# Side-chain swaps in a minibinder against a Streptomyces carrier domain-containing protein

The target is a carrier domain-containing protein from Streptomyces.

Target sequence: MDVFAQLAETIVEKAPKVDSQKITREATLGALGVDSLAEVEIAQALERRLGFPVDDSHFVSRNTLGEIEGYLRRQEAAHLPKQGH

Starting binder sequence: SKNKKKLKEIYKFLKKVKKEFEEFYKKHSKKFSKEEKYRYRRIKRMLKKILDFLKKVLKRDLSDDELRYNLERVEDQRDFIIDAIEYLYKEVLQ

All structures and effects on binding are computational predictions, not measurements.

## The surface from target Asp35 to Ser57

Step 1 combines p.Arg45Phe and p.Phe53Leu in binder helix 2 with p.Gln77Met in helix 3. In the starting design, the first parent, Arg45 pairs with target Asp55 and touches Ser57, Phe53 rests on target Asp35 and Leu37, and Gln77 touches target Leu37 and hydrogen-bonds to Gln44. Versus the parent, the variant is predicted to bind far worse. Met77 reaches target Val40, but the bonds from positions 45 and 77 disappear, as does a salt bridge from binder Lys49 to target Asp56. No single swap can be blamed.

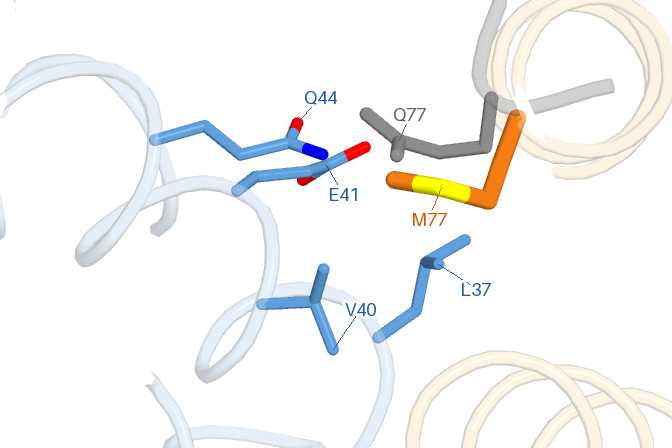
The p.Gln77Met site, with the old side chain gray, the new one orange, and target Leu37, Val40, Glu41 and Gln44 blue. In every panel, a dashed line is a polar contact in that particular model; the text counts only contacts that most of the models share.

Step 2 is p.Arg73Gln, at a helix 3 arginine that forms salt bridges with target Asp35 and Glu41 and lies against Leu37. Predicted binding deteriorates sharply. Gln73 only grazes target Leu37 and Glu41, suggesting that this acidic patch needs the charge and reach of arginine.

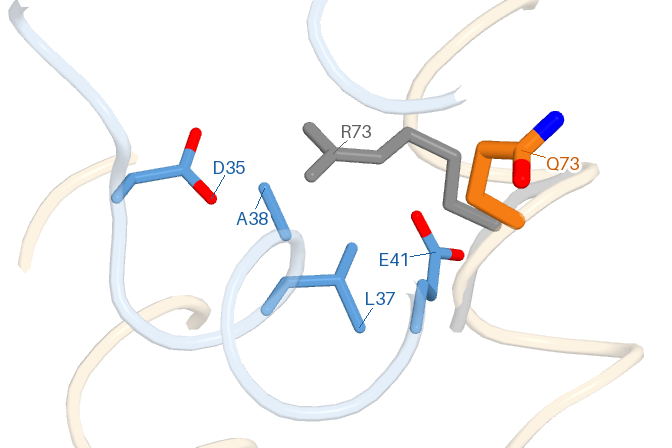
The p.Arg73Gln site with target Asp35, Leu37, Ala38 and Glu41.

Step 3 is p.Arg45Ile, replacing the arginine that meets target Asp55 and Ser57. The swap makes the design bind better in the model, and it becomes the parent. Ile45 keeps the Ser57 contact, and the backbone of binder Phe53 gains a hydrogen bond to target Ser36. The salt bridges from position 45 to target Asp55 and from binder Lys49 to target Asp56 are lost. Ion pairs often barely repay the cost of shedding water, so a compact nonpolar side chain may serve better here.

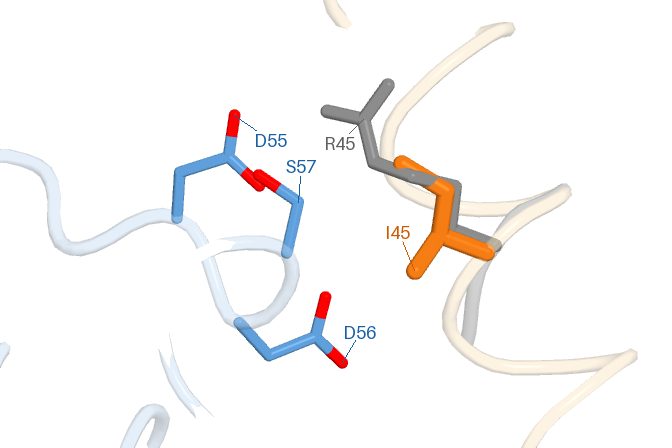
The p.Arg45Ile site with target Asp55, Asp56 and Ser57.

## Binder helix 2 and the acidic residues opposite

Step 4 is p.Lys49Val. Binder Lys49 pairs with target Glu39, hydrogen-bonds to the backbone of Asp56 and Phe59, and lies along Ser36, Val40 and Asp56, while its own backbone bonds to Ser36. Relative to the parent, the variant is expected to bind far worse. Val49 touches only target Ser36, binder Ile45 leaves target Ser57, and binder Arg42 shifts from target Glu47 and Val54 to Asp55 and Asp56. Short, uncharged valine cannot supply the polar links that probably position this helix.

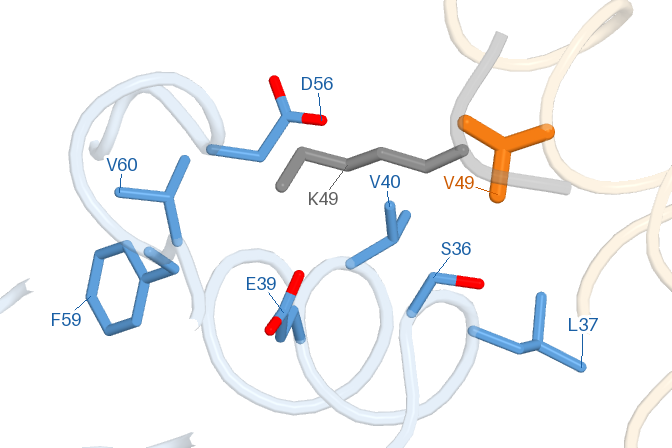
The p.Lys49Val site with target Ser36, Glu39, Val40, Asp56 and Phe59.

Step 5 combines p.Lys37Phe, p.Ile45Arg and p.Lys48Asn. Binder Ile45 touches target Ser57, while neither lysine has a lasting contact. Computed binding deteriorates versus the parent. Arg45 still touches Ser57, Phe37 and Asn48 stay off the target, and binder Lys49 regains its bridge to target Asp56. Undoing step 3 is a plausible cause, although the other swaps may contribute.

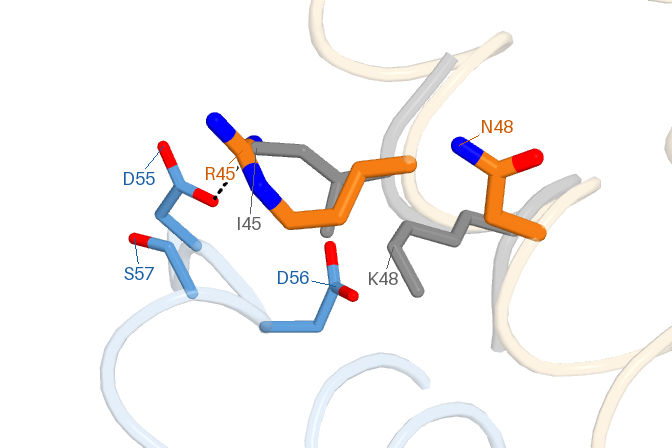
The p.Ile45Arg and p.Lys48Asn sites with target Asp55, Asp56 and Ser57.

Step 6 is p.Arg42Ile, at an arginine that pairs with target Glu47 and hydrogen-bonds to the Val54 backbone. The swap is predicted to make the design bind far worse. Ile42 merely rests against target Asp55. The exchange that helps at position 45 thus hurts one turn away, probably because the polar bonds here are worth more.

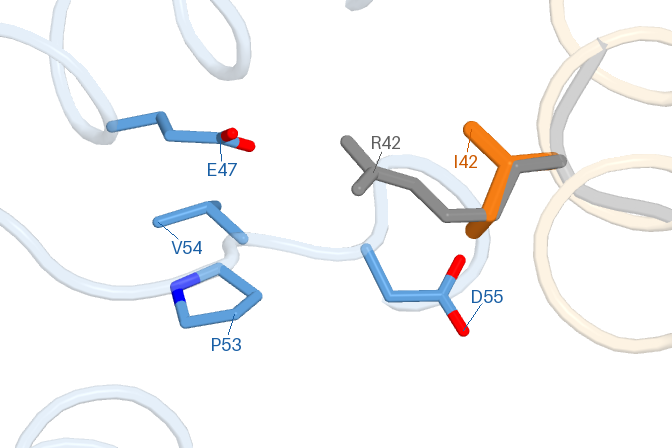
The p.Arg42Ile site with target Glu47, Pro53, Val54 and Asp55.

## Both helices, from target Pro16 to Phe59

Step 7 combines p.Ile45Ser, p.Lys49Leu and p.Glu66Tyr. Binder Ile45 touches target Ser57, Lys49 holds its network around target Glu39, and Glu66 brushes target Lys17. Versus the parent, the variant is modelled to bind far worse. It has no reliable placement on the target, so its contacts cannot be read. Losing Lys49 could suffice, given step 4.

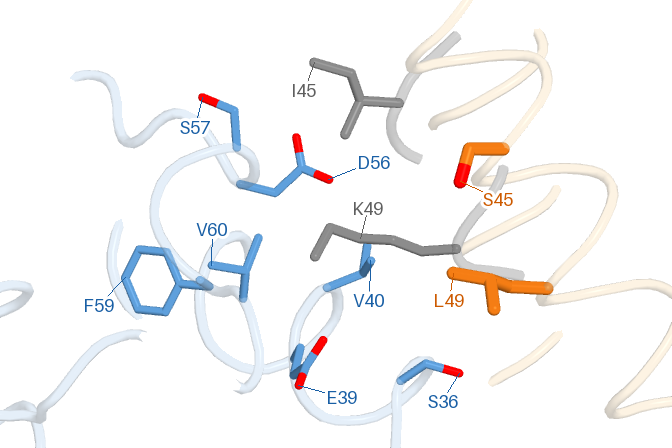
The p.Lys49Leu and p.Ile45Ser sites with target Ser36, Glu39, Val40, Asp56 and Ser57.

Step 8 is p.Tyr69Thr, at a helix 3 tyrosine that just reaches target Pro16. Predicted binding holds about steady, and the parent is retained. Thr69 makes no persistent contact, which suggests that the ring contributes little.

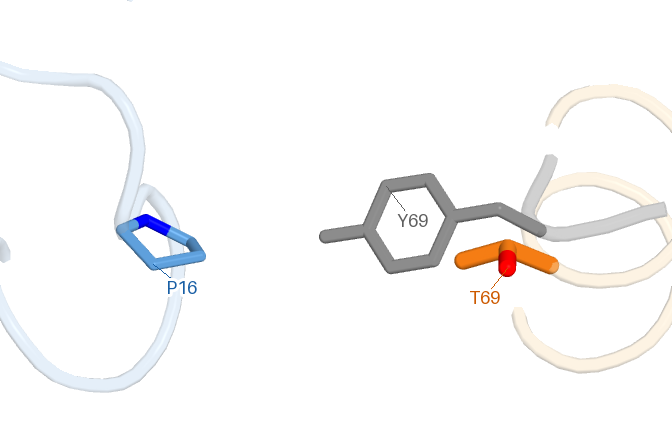
The p.Tyr69Thr site with target Pro16.

Step 9 combines p.Phe53Ser, p.Val74Leu and p.Gln77Thr. Each old residue touches target Leu37, Val74 only faintly. Binder Phe53 also meets target Asp35 and Ser36, and Gln77 bonds to target Gln44. Together the swaps are expected to make the design bind far worse. No dependable bound arrangement emerges, so loss of nonpolar cover over Leu37 is only a possible explanation.

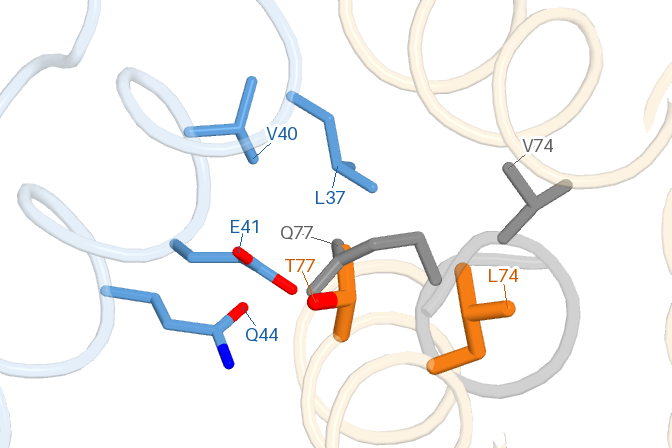
The p.Gln77Thr and p.Val74Leu sites with target Leu37, Val40, Glu41 and Gln44.

Step 10 combines p.Tyr38Phe, p.Ile45Asn and p.Lys49Val. Binder Tyr38 skims target Pro53 and Asp55, Ile45 meets target Ser57, and Lys49 links target Glu39 to the backbone of Asp56 and Phe59. Compared with the parent, the variant is predicted to bind far worse. Phe38 settles on target Pro53, Asn45 bonds to target Asp56, and Val49 touches target Ser36 and Val40. These contacts apparently cannot replace the lysine network, and binder Phe53 also loses its bond to Ser36.

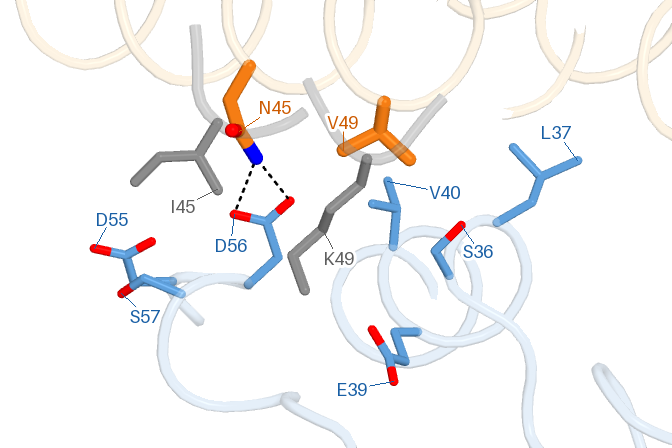
The p.Lys49Val and p.Ile45Asn sites with target Ser36, Glu39, Val40, Asp56 and Ser57.

Step 11 combines p.Lys37Leu, p.Gln77Ile and p.Phe80Leu. Binder Lys37 has no stable partner, Gln77 touches target Leu37 and bonds to Gln44, and Phe80 leans on that same glutamine. Computed binding improves, and all three swaps pass into the parent. Ile77 gives up the hydrogen bond but fits against target Leu37, Val40 and Glu41, and binder Ile50 now also reaches target Leu37. Leu80 keeps the Gln44 contact, while the binder's own Leu37 stays off the interface. Fuller burial of the target's nonpolar patch is a likely reason, although no swap is tested alone.

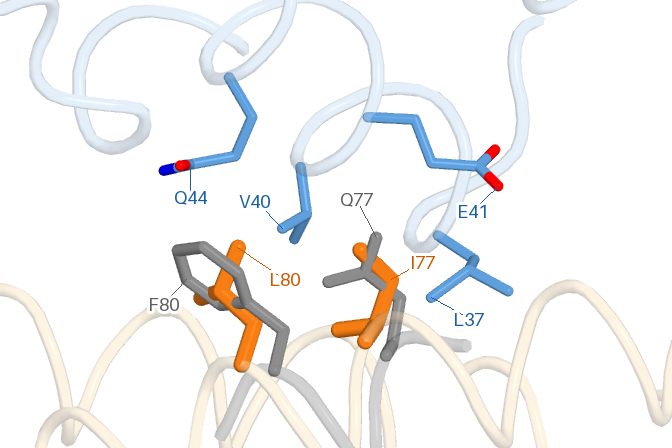
The p.Gln77Ile and p.Phe80Leu sites with target Leu37, Val40, Glu41 and Gln44.

## Target Val40 and the surrounding charges

Step 12 combines p.Arg42Tyr, p.Ile45Leu and p.Arg73Ile. Binder Arg42 pairs with target Glu47, Ile45 touches target Ser57, and Arg73 pairs with target Asp35 and Glu41. In the model, these swaps make the design bind far worse. The binder sits differently, and none of the new residues holds a contact. The arginines may help fix its orientation by engaging separate acidic patches.

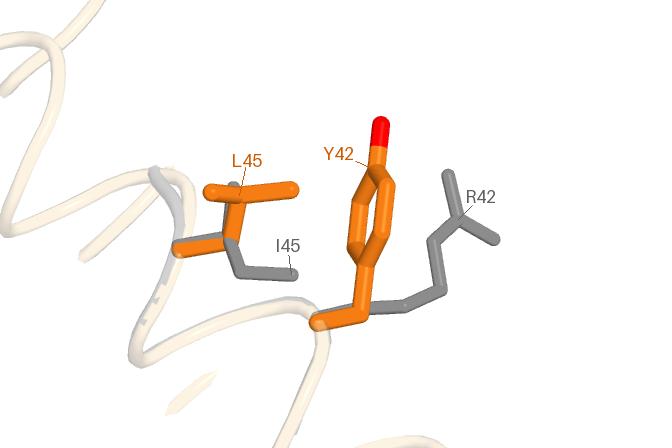
The p.Arg42Tyr and p.Ile45Leu sites, with the old binder overlaid on the new placement and no target residue near enough to draw.

Step 13 combines p.Arg42Leu, p.Met46Asn and p.Ile77Val. Binder Arg42 engages target Glu47, Val54 and Asp55, Met46 rests on target Val40, and Ile77 covers target Leu37, Val40 and Glu41. Versus the parent, the variant is expected to bind worse. Leu42 retains only target Asp55, Asn46 hardly reaches target Val40 and Asp56, and Val77 loses target Glu41. The bond from binder Phe53 to target Ser36 also goes. Lost charge and thinner packing may both contribute.

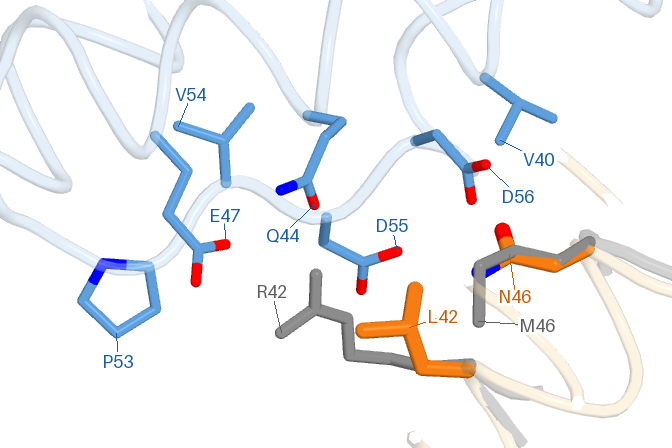
The p.Arg42Leu and p.Met46Asn sites with target Val40, Glu47, Val54, Asp55 and Asp56.

Step 14 combines p.Tyr38Phe, p.Ile45Val and p.Phe53Met. Binder Tyr38 brushes target Asp55, Ile45 touches target Ser57, and Phe53 covers target Asp35 and Leu37 while its backbone bonds to Ser36. Predicted binding deteriorates greatly. Val45 and Met53 keep their packing partners and Phe38 has none, but binder positions 49 and 53 lose their backbone bonds to target Ser36, and Lys49 no longer lies against target Asp56. A rigid ring at 53 may seat the helix better than flexible methionine, though this step does not isolate it.

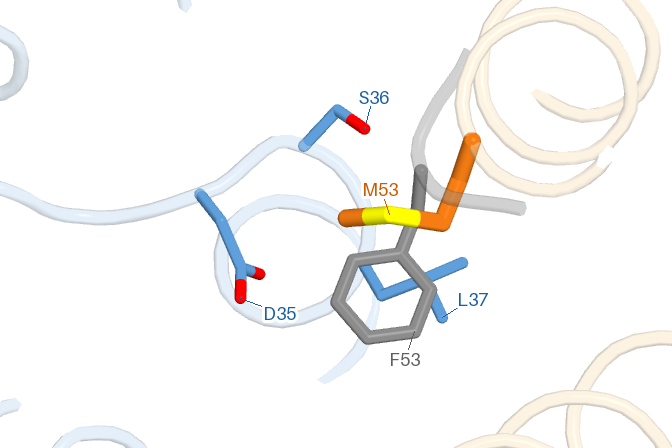
The p.Phe53Met site with target Asp35, Ser36 and Leu37.

Step 15 is p.Arg42Pro, at the arginine that engages target Glu47, Val54 and Asp55. The swap is computed to make the design bind worse. Pro42 keeps only the Asp55 contact, so the missing polar bonds are again a likely cause. Proline also tends to disturb helices, and the contacts do not explain why the penalty is milder than for isoleucine in an earlier parent.

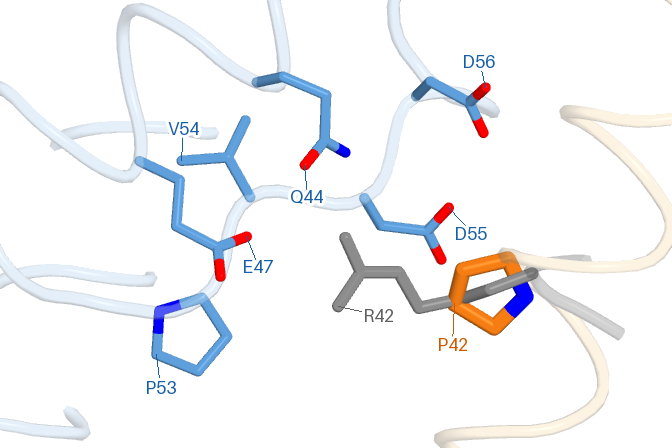
The p.Arg42Pro site with target Glu47, Val54, Asp55 and Asp56.

Step 16 combines p.Tyr38Glu, p.Met46Val and p.Lys49His. Binder Tyr38 grazes target Asp55, Met46 touches target Val40, and Lys49 bonds to target Ser36, Glu39, Asp56 and Phe59. Against the parent, the variant is predicted to bind far worse. Val46 still touches Val40, and His49 lies on target Ser36, Glu39 and Val40 without the lysine's polar bonds. Glu38 puts negative charge beside target Asp55, probably adding repulsion to that loss.

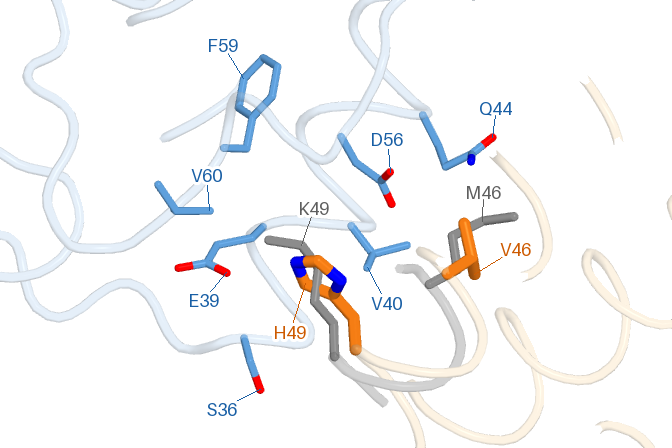
The p.Lys49His and p.Met46Val sites with target Ser36, Glu39, Val40, Asp56 and Phe59.

Step 17 combines p.Tyr38Phe, p.Arg42Lys and p.Met46Arg. Binder Tyr38 grazes target Asp55, Arg42 engages target Glu47, Val54 and Asp55, and Met46 touches target Val40. Modelled binding improves, and the variant becomes the parent. Phe38 lies against target Pro53 and Asp55, while Lys42 preserves the bonds to target Glu47 and Val54 and adds a salt bridge to Asp56. Arg46 keeps the Val40 contact and also pairs with target Glu47 and Asp56. Extra positive charge on a side chain long enough to maintain packing plausibly suits this acidic surface, but the credit belongs to the set.

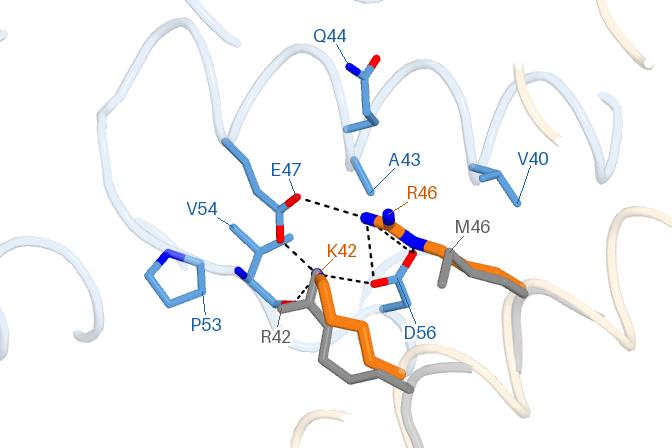
The p.Arg42Lys and p.Met46Arg sites with target Val40, Glu47, Val54 and Asp56.

## The patches at target Ser57 and Leu37

Step 18 is p.Ile45Lys, at an isoleucine that now rests on target Asp56 and Ser57. The swap is expected to make the design bind far worse. Lys45 touches Ser57 and pairs with target Asp55, but binder Lys42 loses its bonds to target Val54 and Asp56, and binder Phe53 its bond to target Ser36. As with the original arginine, a long cation here appears to come at the expense of more useful contacts along the helix.

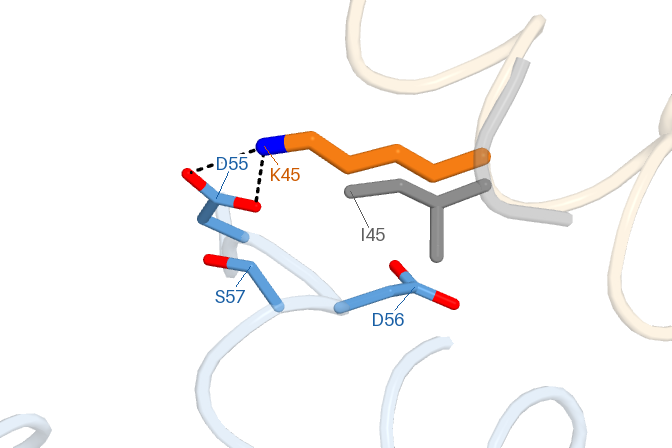
The p.Ile45Lys site with target Asp55, Asp56 and Ser57.

Step 19 combines p.Phe53Leu, p.Glu66Gln and p.Ile77Leu. Binder Phe53 meets target Asp35, Ser36 and Leu37, Glu66 has no lasting contact, and Ile77 covers target Leu37, Val40 and Glu41. Versus the parent, the variant is predicted to bind far worse. Leu77 keeps the same partners, Gln66 stays free, and binder Arg46 gains contact with target Gln44, but Leu53 retains only target Leu37. The contacts point to the missing ring, although altered shape at 77 could also matter.

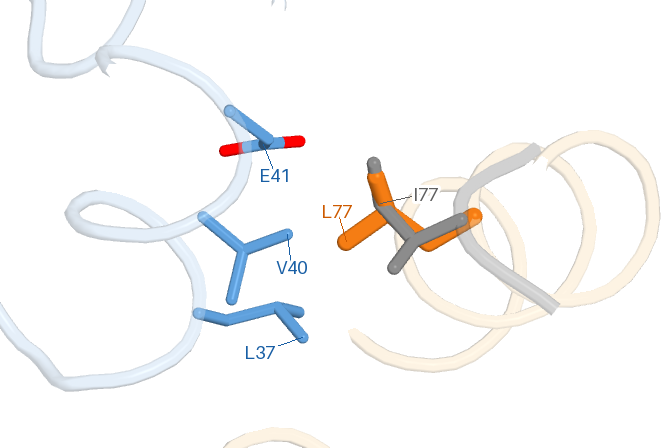
The p.Ile77Leu site with target Leu37, Val40 and Glu41.

## The whole interface

The best design is the step 17 variant, which carries p.Lys37Leu, p.Tyr38Phe, p.Arg42Lys, p.Arg45Ile, p.Met46Arg, p.Gln77Ile and p.Phe80Leu. It is predicted to bind far better than the starting design, and its interface is modelled with confidence.

Final binder sequence: SKNKKKLKEIYKFLKKVKKEFEEFYKKHSKKFSKEELFRYRKIKIRLKKILDFLKKVLKRDLSDDELRYNLERVEDIRDLIIDAIEYLYKEVLQ

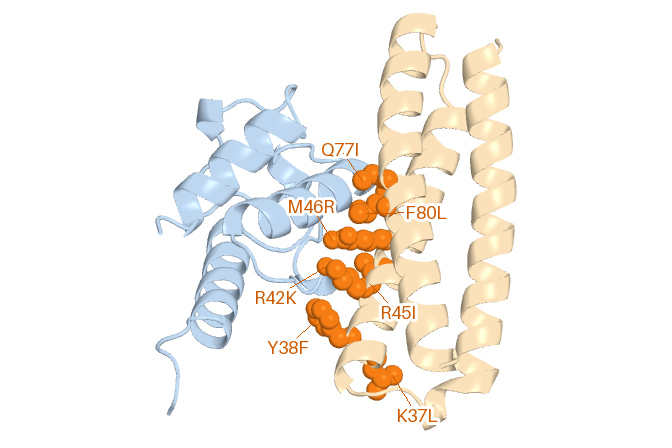
The final complex, with the target pale blue, the binder pale orange, and side chains that differ from the start as orange spheres.

The predictions favor long, positive side chains at particular binder positions. Lys49 serves target Glu39 and the backbone of Asp56 and Phe59, Arg73 serves target Asp35 and Glu41, and lysine or arginine at 42 serves target Glu47 and the Val54 backbone. Single swaps support the importance of each position. Binder Arg46, between target Glu47 and Asp56, is favored as part of a combination.

They also favor nonpolar cover over target Leu37 and Val40, supplied by binder Ile50, Phe53 and Ile77, with Phe38 and Leu80 adding contacts at target Pro53 and Gln44 respectively. This evidence is less direct, since it comes from contacts and combined swaps. At binder position 45, isoleucine is preferred to both arginine and lysine in single swaps.

The predictions argue against uncharged residues at binder positions 42, 49 and 73 and, more tentatively, against losing the ring at 53 or placing an acid at 38. They also discourage adding positive charge beside every target acid: a salt bridge from position 45 to target Asp55 can form while predicted binding falls.